The target is a DUF3892 domain-containing protein from Bacteria, and the binder is a nanobody.

Target sequence: MTEIEITGIRKDNGNHENPFEAISHYRWVQHGTDNGGISPRLKVVGWLDDGVKAYVERVRPRAYCYVNTSRNGTRFLQTEADATEQNNLLKLPEV

Starting nanobody, with residues numbered sequentially along the chain: QVQLVESGGGLVQAGGSLRLSCAASGRISSSDLMGWFRQAPGKEREFVAVVELSGGSTDYAHSVKGRFTISRDNAKNTVYLQMNSLKPEDTAVYYCAVDLISRLSSQWDYWGQGTQVTVSS

In silico complex, binder last:
């Protein structure tokens, strides 16, 4: 099973009603490897659609992500509702 | 396995429009992405726009939102970049690229040779 940890975000310099839409890129690391990078939002979304599991773990236990869609049709990652706020994607360091 | 050929670049005055085309040959799956990047002299290559081939979802760099539109003609294996309201800072070599979603990598898999766009003030 392919898992990646989301470790950072890059924001576009635009104004957005939905703050998750402001994230243009995610920084990620493949679990248990040196493979990683910073990739555009739709690329990471595509990996989740293809079965990759993504999580945030600023604190234990890790919070898994799902793909959500804004009313503008923008697809983005969001951590599960039962996750602690410290594992919210919006709380990640900006890169 | 995939070759990309860009066309449609040229010299245009600020405020003008250009339409870039990228013809793909070789095997591309409906799950893949196609996109446009650009590189101005002395700068890093930067993301411009992307389209999902199966669902048609798009995304854009903030600097081009509202001015540029990416689209795809699946029957012709071609993507387009309609560039309106061009500014001198849009001057760059524009590259078409394909990303094979099945690969877990920060790099895009295939690139074209580029087409020059020059916007004069």
């Amino acid at each position: 099973m392919t898992e990646i940890e989301i470790t950072g975000i890059r924001k576009d310099n635009g104004n957005h009603e939905n703050p998750f839409e402001a994230i243009s890129h995610y920084r990620w690391v493949q679990h248990g490897t040196d493979n990683g990078g910073i990739s555009p939002r739709l690329k990471v979304v595509g990996w989740l659609d293809d079965g990759v599991k993504a999580y945030v773990e600023r604190v234990r236990p890790r919070a898994y992500c799902y793909v959500n869609t804004s009313r503008n049709g923008t697809r983005f990652l969001q951590t599960e509702a039962d996750a602690t706020e410290q594992n919210n994607l919006l709380k990640l360091p900006e890169v | 396995q995939v070759q990309l050929v860009e066309s449609g670049g040229g010299l245009v005055q600020a405020g003008g429009s250009l339409r870039l085309s990228c013809a793909a040959s070789g095997r591309i799956s409906s799950s893949d992405l196609m996109g446009w990047f650009r590189q101005a002299p002395g700068k890093e290559r930067e993301f411009v726009a992307v389209v999902e081939l199966s669902g048609g979802s798009t995304d854009y760099a903030h600097s081009v939102k509202g001015r540029f539109t990416i689209s795809r003609d699946n029957a012709k294996n071609t993507v387009y970049l309609q560039m309106n309201s061009l500014k001198p800072e849009d001057t760059a070599v524009y590259y078409c690229a394909v990303d094979l979603i099945s690969r877990l990598s920060s790099q895009w898999d295939y690139w074209g040779q580029g087409t020059q766009v020059t916007v004069s003030s």

Every structure, contact and change in binding described here was computed by a model; none of it was measured in an experiment.

In trial 1, with the starting nanobody as the reference, the Leu33Tyr/Asp99Leu variant showed much reduced predicted binding to the target. Leu33 lies in CDR1 and Asp99 in CDR3, and in the reference both sat against the target's Lys43, Asp99 also forming a salt bridge with it. The model could not place either new side chain reliably, so no replacement contacts can be described. Losing the negative charge opposite Lys43 may have contributed, but the two substitutions were not separated. The starting design remained the reference.

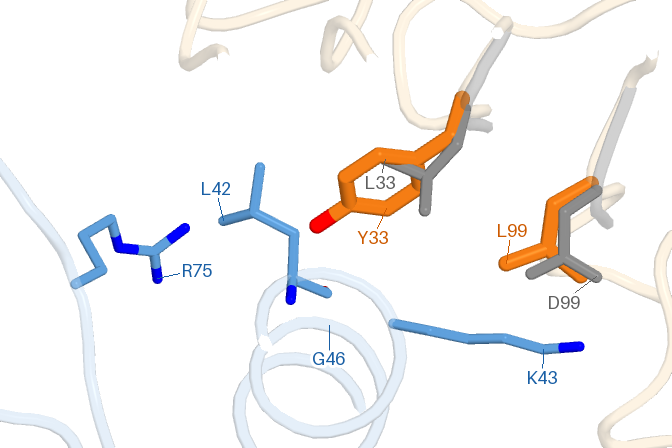
Leu33Tyr/Asp99Leu laid onto the earlier design's pose, with the old side chains in gray, the new ones in orange and target residues Leu42, Lys43, Gly46 and Arg75 in blue. The close-ups each come from a single predicted structure, whose polar contacts are dashed; the discussion ignores those that don't recur across predictions.

Trial 2, Leu104Ser and binding to the target: the predicted direction was downward, and steeply so. Leu104, in CDR3, packed against the target's Ile4, Trp28, Gln30 and Trp47, while its backbone hydrogen-bonded to Asn35. The position of Ser104 could not be modelled with confidence. Serine is small and polar, so it probably could not replace the greasy contact that leucine made with this largely hydrophobic patch. The reference kept Leu104.

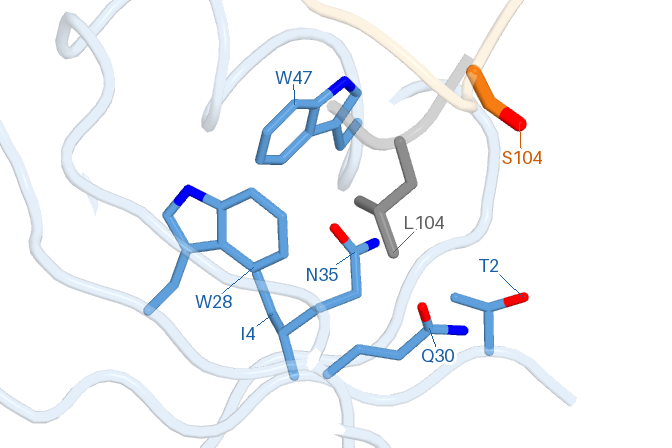
Leu104Ser laid onto the earlier design's pose, with target residues Thr2, Ile4, Trp28, Gln30, Asn35 and Trp47.

In trial 3, the model predicted that Asp99Gln would greatly weaken the interface with the target. This substitution tested CDR3 position 99 alone. Asp99 had packed on the target's Lys43 and paired with its positive charge; Gln99 had no dependable modelled placement. Glutamine is polar but uncharged, so it cannot form that salt bridge, which is a plausible part of the loss. Asp99 stayed in the reference.

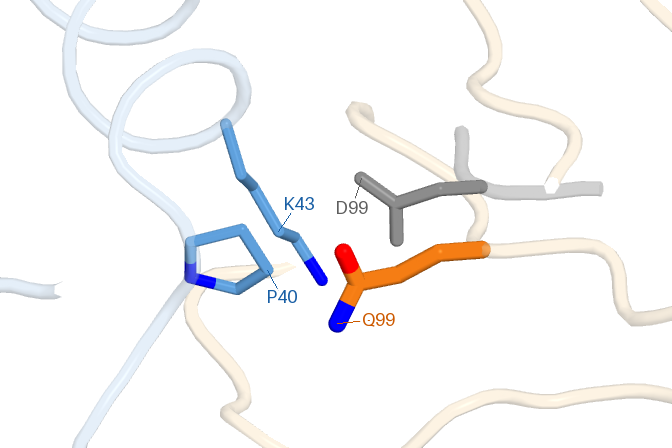
Asp99Gln, with target residues Pro40 and Lys43.

In trial 4, the substitution set Asp99Gln/Gln107Asp was predicted to underperform the reference by a wide margin. Both residues belong to CDR3 and both met the target's Lys43, Asp99 through its side chain and Gln107 through a backbone hydrogen bond. Neither replacement was confidently positioned. Asp99Gln alone had already been predicted to cause a large loss, so this result does not reveal what Gln107Asp contributed. Neither change was carried forward.

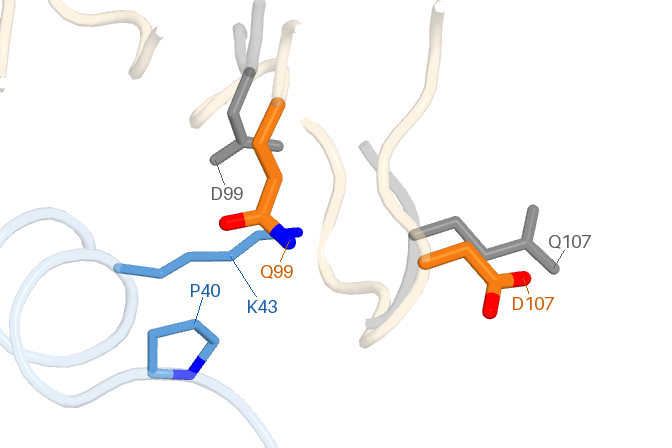
Asp99Gln/Gln107Asp, with target residues Pro40 and Lys43.

In trial 5, the Leu33Pro/Glu52Arg/Ile101Asp/Leu104Phe variant showed much reduced predicted binding to the target. The set changed CDR1, CDR2 and two places in CDR3. In the reference, Leu33 packed on the target's Lys43; Glu52 bridged to Arg75 but also lay near the like-charged Asp49; Ile101 packed on Gly46 and made a backbone hydrogen bond to Trp47; and Leu104 filled the patch around Trp28. None of the four new residues had a trustworthy modelled position. Placing a charged aspartate where isoleucine had packed is one likely cost, but the set cannot apportion the damage. The reference was unchanged.

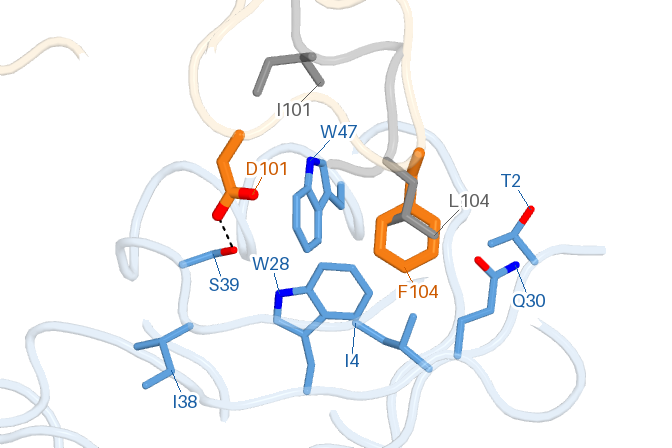
Leu104Phe and Ile101Asp, with target residues Thr2, Ile4, Trp28, Gln30, Ile38, Ser39 and Trp47.

Trial 6, Glu52Met and binding to the target: the predicted direction was upward. Glu52, in CDR2, had formed a salt bridge with the target's Arg75 while sitting close to the acidic Asp49. Met52 gave up the salt bridge and packed on Leu42 instead. Removing the repulsion from Asp49 and gaining a hydrophobic contact probably outweighed the lost ion pair. Met52 was carried forward, and the design containing it became the reference.

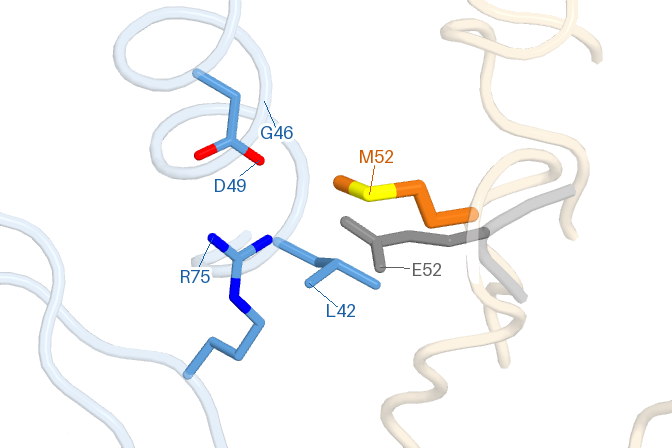
Glu52Met, with target residues Leu42, Gly46, Asp49 and Arg75.

In trial 7, the model predicted that Asp99Gly would strengthen the interface with the target. At this CDR3 position, the reference aspartate packed on and paired with the target's Lys43. Gly99 has no side chain and made no steady contact, yet Leu33 in CDR1 now packed on Leu42 as well as Lys43. The salt bridge was therefore dispensable in the model. Since the larger, uncharged glutamine had fared badly here, glycine's small size may be what matters. Gly99 joined Met52 in the reference.

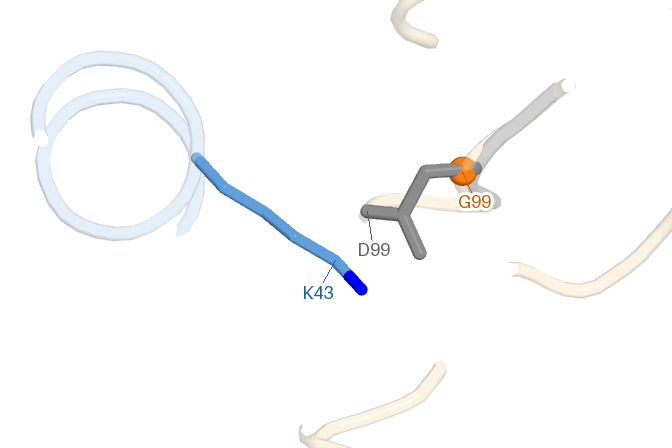
Asp99Gly, with target residue Lys43.

In trial 8, Asp59Asn was predicted to underperform the reference by a wide margin. Asp59, in CDR2, held a salt bridge with the target's Arg41 and packed on Leu42. Asn59 still packed on both residues but, being neutral, could not keep the salt bridge. Elsewhere, Met52 lost its contact with Leu42, and the framework residue His62 lost one with Gly14. The missing charge pair may account for part of the drop, though these contact changes alone do not clearly explain its size. Asp59 was retained.

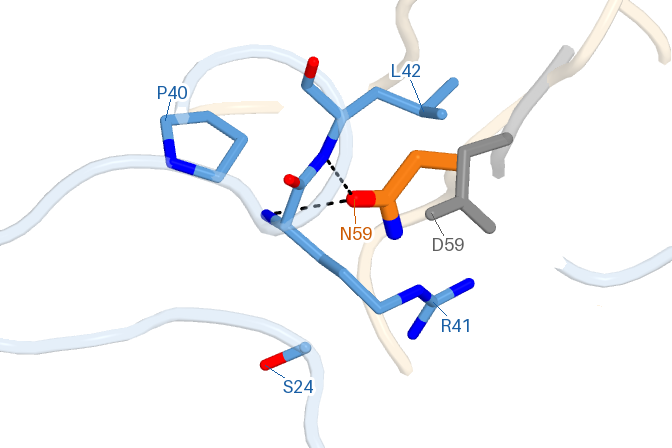
Asp59Asn, with target residues Ser24, Pro40, Arg41 and Leu42.

In trial 9, the Ser106Arg variant showed much reduced predicted binding to the target. Ser106, in CDR3, packed on the target's Gly37. Arg106 kept that contact and added a side-chain hydrogen bond to the backbone of Gly36, while Met52, in CDR2, lost its packing on Leu42. A local gain thus accompanied a large predicted loss overall. Arginine's bulk and charge may have been costly here, but the contacts do not settle the matter. Ser106 stayed.

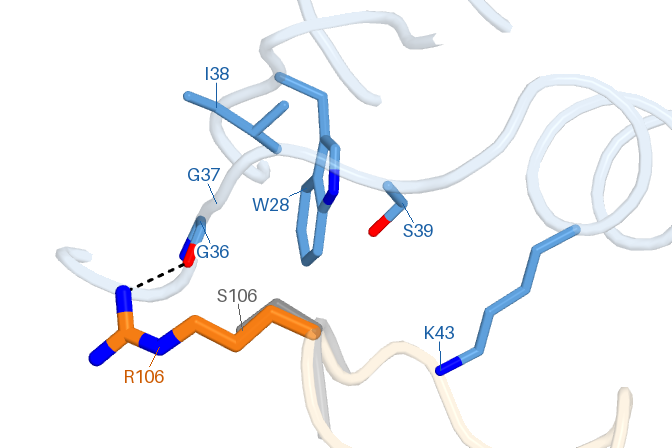
Ser106Arg, with target residues Trp28, Gly36, Gly37, Ile38, Ser39 and Lys43.

Trial 10, Leu33Trp/Arg103Phe and binding to the target: the predicted direction was sharply downward. In the reference, Leu33 in CDR1 packed on the target's Leu42 and Lys43, and Arg103 in CDR3 contributed a backbone hydrogen bond to Trp47. Both new aromatic residues lacked a reliable modelled placement. Tryptophan is much bulkier than leucine and may not have fitted, but Arg103Phe changed at the same time, so the cause remains open. Both original residues were kept.

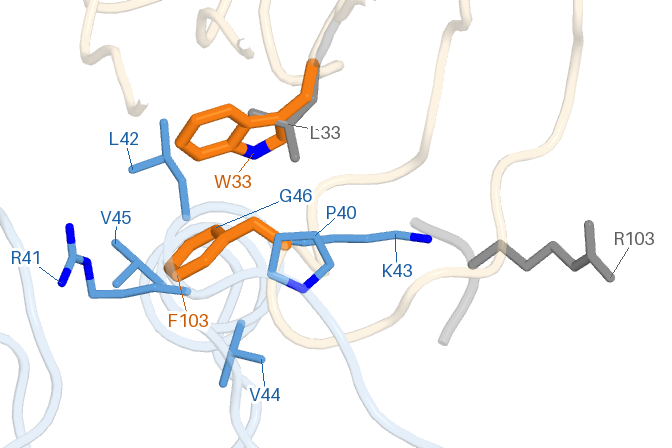
Leu33Trp/Arg103Phe laid onto the earlier design's pose, with target residues Pro40, Arg41, Leu42, Lys43, Val44, Val45 and Gly46.

In trial 11, the model predicted that Leu104Ile would leave the strength of the interface with the target about the same. Leu104, in CDR3, packed on the target's Ile4, Trp28, Gln30 and Trp47. Ile104 kept the two tryptophan contacts and the backbone hydrogen bond to Asn35 but lost Ile4 and Gln30. Isoleucine is similar to leucine in size and greasiness, which probably explains why so little changed. The substitution was not adopted at this point, and the reference kept Leu104.

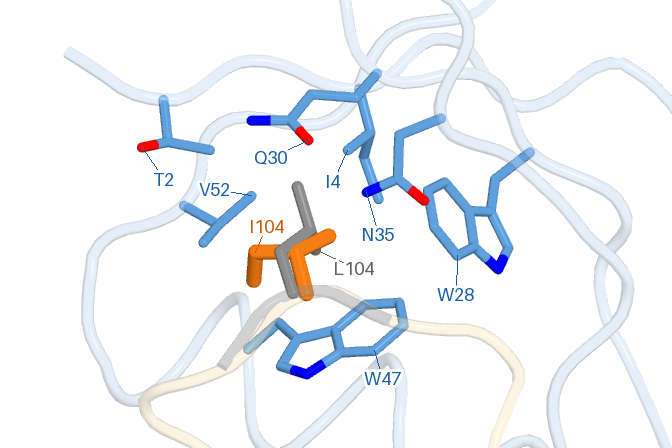
Leu104Ile, with target residues Thr2, Ile4, Trp28, Gln30, Asn35, Trp47 and Val52.

In trial 12, the substitution set Ser31Lys/Leu104Ile was predicted to outperform the reference. Ser31, in CDR1, had no steady contact with the target; Lys31 packed on Asp50 and formed a salt bridge with it. Ile104 again kept the tryptophans and the Asn35 hydrogen bond, while Asp59 in CDR2 lost its packing on Leu42. Because Leu104Ile alone had made almost no predicted difference, the gain probably came mainly from the new pairing of opposite charges at position 31. Both substitutions entered the reference.

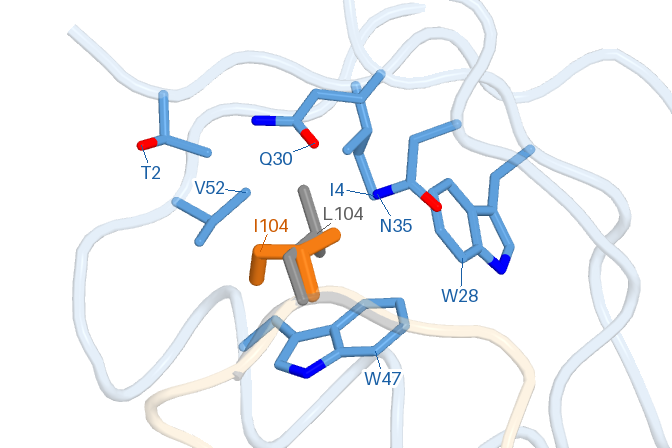
Leu104Ile from the Ser31Lys/Leu104Ile set, with target residues Thr2, Ile4, Trp28, Gln30, Asn35, Trp47 and Val52.

In trial 13, the Leu33Phe/Ile101Ala variant showed much reduced predicted binding to the target. Leu33, in CDR1, packed on the target's Leu42 and Lys43, and Ile101, in CDR3, on Gly46, Trp47 and Asp50. The model gave neither replacement a dependable position. Alanine offers far less hydrophobic surface than isoleucine, which may have hurt, but the effect of Phe33 cannot be separated from it. The reference retained Leu33 and Ile101.

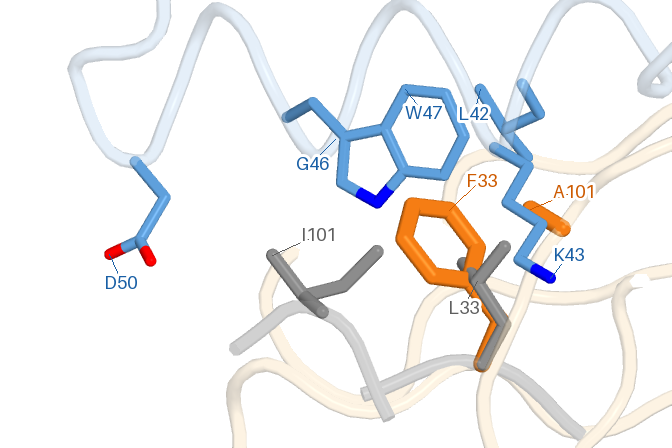
Leu33Phe/Ile101Ala laid onto the earlier design's pose, with target residues Leu42, Lys43, Gly46, Trp47 and Asp50.

Trial 14, Val50Ile/Val51Tyr/Asp59Gln/Ile104Met and binding to the target: the predicted direction was upward. Three changes fell in CDR2 and one in CDR3. Ile50 added the target's Pro40 to the Leu42 contact that valine had made. Tyr51, like Val51, touched nothing steadily. Gln59 exchanged the salt bridge with Arg41 for side-chain hydrogen bonds to the backbones of Ser24, Arg41 and Leu42, and packed on the latter two. Met104 regained Ile4, added Val52 and kept Trp28, Trp47 and the backbone bond to Asn35. Ile101 also regained a backbone hydrogen bond to Trp47, while Leu33 lost Leu42 and the framework residue Phe47 lost Pro40. The broader contacts may explain the gain, but no single substitution can claim it. All four were carried forward.

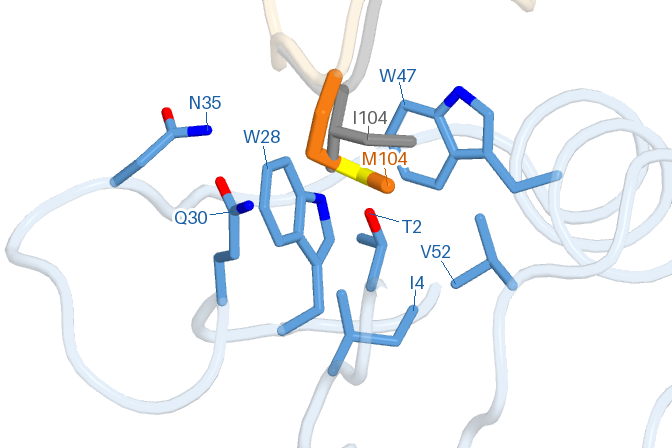
Ile104Met from the Val50Ile/Val51Tyr/Asp59Gln/Ile104Met set, with target residues Thr2, Ile4, Trp28, Gln30, Asn35, Trp47 and Val52.

In trial 15, the model predicted that Leu33Arg would greatly weaken the interface with the target. Here CDR1 position 33 was changed alone. Leu33 packed on the target's Lys43, whereas Arg33 could not be placed with confidence. Arginine brings a positive charge to a site beside a positively charged lysine, so repulsion is a likely contributor. Leu33 remained in the reference.

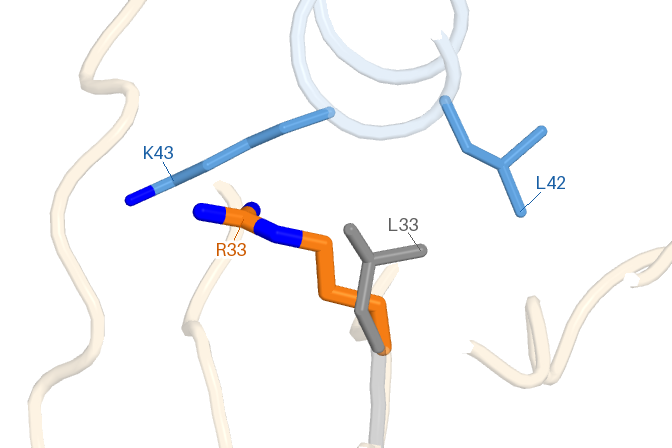
Leu33Arg laid onto the earlier design's pose, with target residues Leu42 and Lys43.

In trial 16, the substitution set Lys31Arg/Gln59Asp/Met104Gly/Trp108Tyr was predicted to underperform the reference by a wide margin. Lys31 had paired with the target's Asp50, Gln59 had bonded to backbone around Arg41, Met104 had packed among Ile4, Trp28, Trp47 and Val52, and Trp108, in CDR3, had packed on Lys43. None of the replacements was placed reliably. Glycine has no side chain to fill the patch that methionine occupied, a probable cost, though the other three changes may also have mattered. The reference stood.

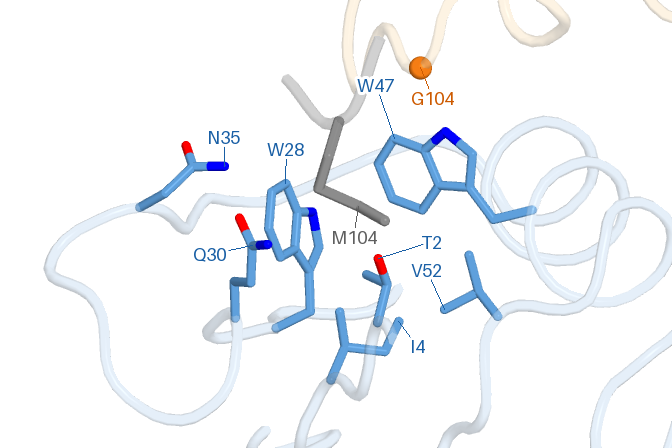
Met104Gly from the four-substitution set, laid onto the earlier design's pose, with target residues Thr2, Ile4, Trp28, Gln30, Asn35, Trp47 and Val52.

In trial 17, the Ile50Val/Gln59Asp/Met104Phe/Gln107Glu variant showed much reduced predicted binding to the target. Val50 lost the contact with Pro40 but kept Leu42. Asp59 restored the salt bridge with Arg41 at the expense of the side-chain hydrogen bonds to target backbone. Phe104 packed on Thr2, Trp28, Gln30, Trp47 and Val52, no longer on Ile4, and kept the backbone bond to Asn35. Glu107 preserved its backbone bond to Lys43. Leu33 gained Leu42, while Phe47 lost His25. With so many contacts retained, the listed changes do not explain a loss this large, and no one substitution can be blamed. None was adopted.

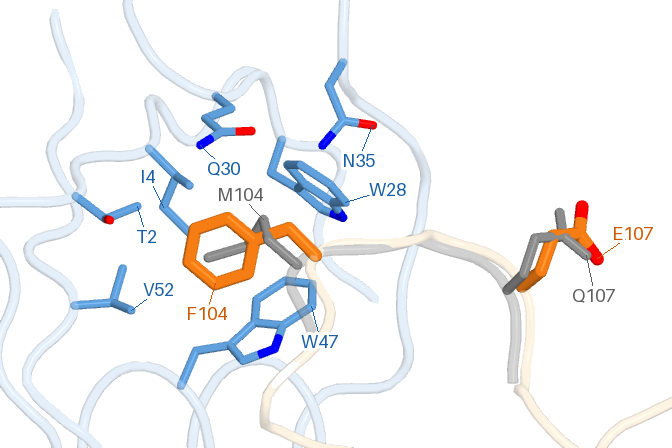
Met104Phe and Gln107Glu from the four-substitution set, with target residues Thr2, Ile4, Trp28, Gln30, Asn35, Trp47 and Val52.

Trial 18, Ser106Asn and binding to the target: the predicted direction was essentially flat. Asn106, in CDR3, kept the packing on the target's Gly37 and added side-chain hydrogen bonds to the backbone of Ile38 and to Ser39. Met104 also gained contacts with Thr2 and Gln30, but Ile101 lost its backbone hydrogen bond to Trp47. These gains and that loss may roughly have offset each other. Ser106 stayed in the reference.

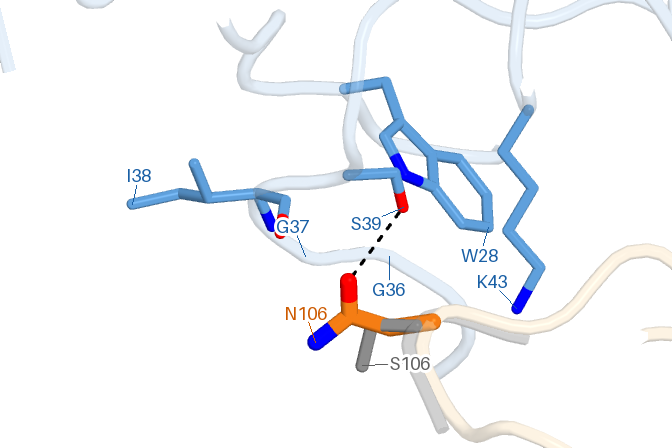
Ser106Asn, with target residues Trp28, Gly36, Gly37, Ile38, Ser39 and Lys43.

In trial 19, the model predicted that Ser105Tyr would greatly weaken the interface with the target. Ser105, in CDR3, made a backbone hydrogen bond to the target's Lys43. Tyr105 had no trustworthy modelled placement, so the fate of that bond is unknown. Tyrosine is far larger than serine, and its bulk may have been hard to accommodate. The reference kept Ser105.

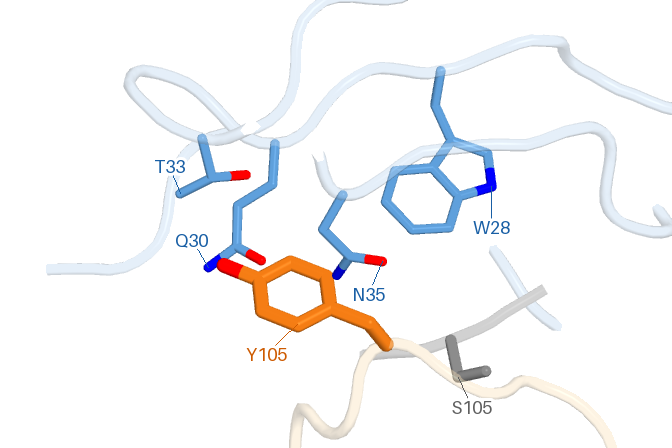
Ser105Tyr laid onto the earlier design's pose, with target residues Trp28, Gln30, Thr33 and Asn35.

The best design overall was therefore the reference set in trial 14. It carries Ser31Lys, Val50Ile, Val51Tyr, Glu52Met, Asp59Gln, Asp99Gly and Leu104Met, and its predicted binding is far better than that of the starting nanobody.

Final nanobody sequence: QVQLVESGGGLVQAGGSLRLSCAASGRISSKDLMGWFRQAPGKEREFVAIYMLSGGSTQYAHSVKGRFTISRDNAKNTVYLQMNSLKPEDTAVYYCAVGLISRMSSQWDYWGQGTQVTVSS

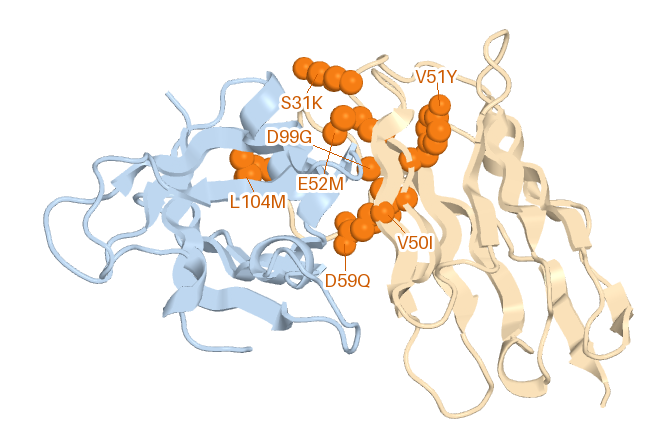
The whole final complex, with the target in pale blue, the nanobody in pale orange and the side chains that differ from the start shown as orange spheres.

For this target, the predictions favor a binder with a hydrophobic core and carefully placed polar contacts around it. Position 104 needs a medium-sized, greasy side chain to pack against the target's Trp28 and Trp47. Leucine and isoleucine scarcely differed, and methionine belonged to a successful set. Serine alone was strongly unfavorable; glycine and phenylalanine appeared only in losing combinations. Ile101 supports the same region near Gly46 and Trp47, and its aspartate and alanine replacements also failed only as parts of sets.

Around the target's Leu42 and Lys43, the predictions favor leucine at position 33. Arginine was unfavorable by itself, while proline and the aromatic residues lost only alongside other changes. Methionine at position 52 suits Leu42 and avoids placing an acid near Asp49. Isoleucine at position 50 is promising but was never isolated. Position 99 favors glycine: glutamine was poor, and the original aspartate's salt bridge with Lys43 proved expendable.

Charge helps where it meets its opposite, as Lys31 does with Asp50. Position 59 is subtler: asparagine was unfavorable, yet glutamine, also neutral, took part in an improvement while hydrogen-bonding to target backbone. Neutrality alone therefore does not decide the outcome there. At the tip of CDR3, small residues are the safer choice. Ser105 should not become tyrosine, and position 106 accepts serine or asparagine but not arginine. Gln107 contributes a backbone bond to Lys43, though its side-chain preference remains unresolved. Above all, the predictions warn against bulk in tight places, like charges facing each other, and judging a substitution by one new contact while ignoring the rest of the interface.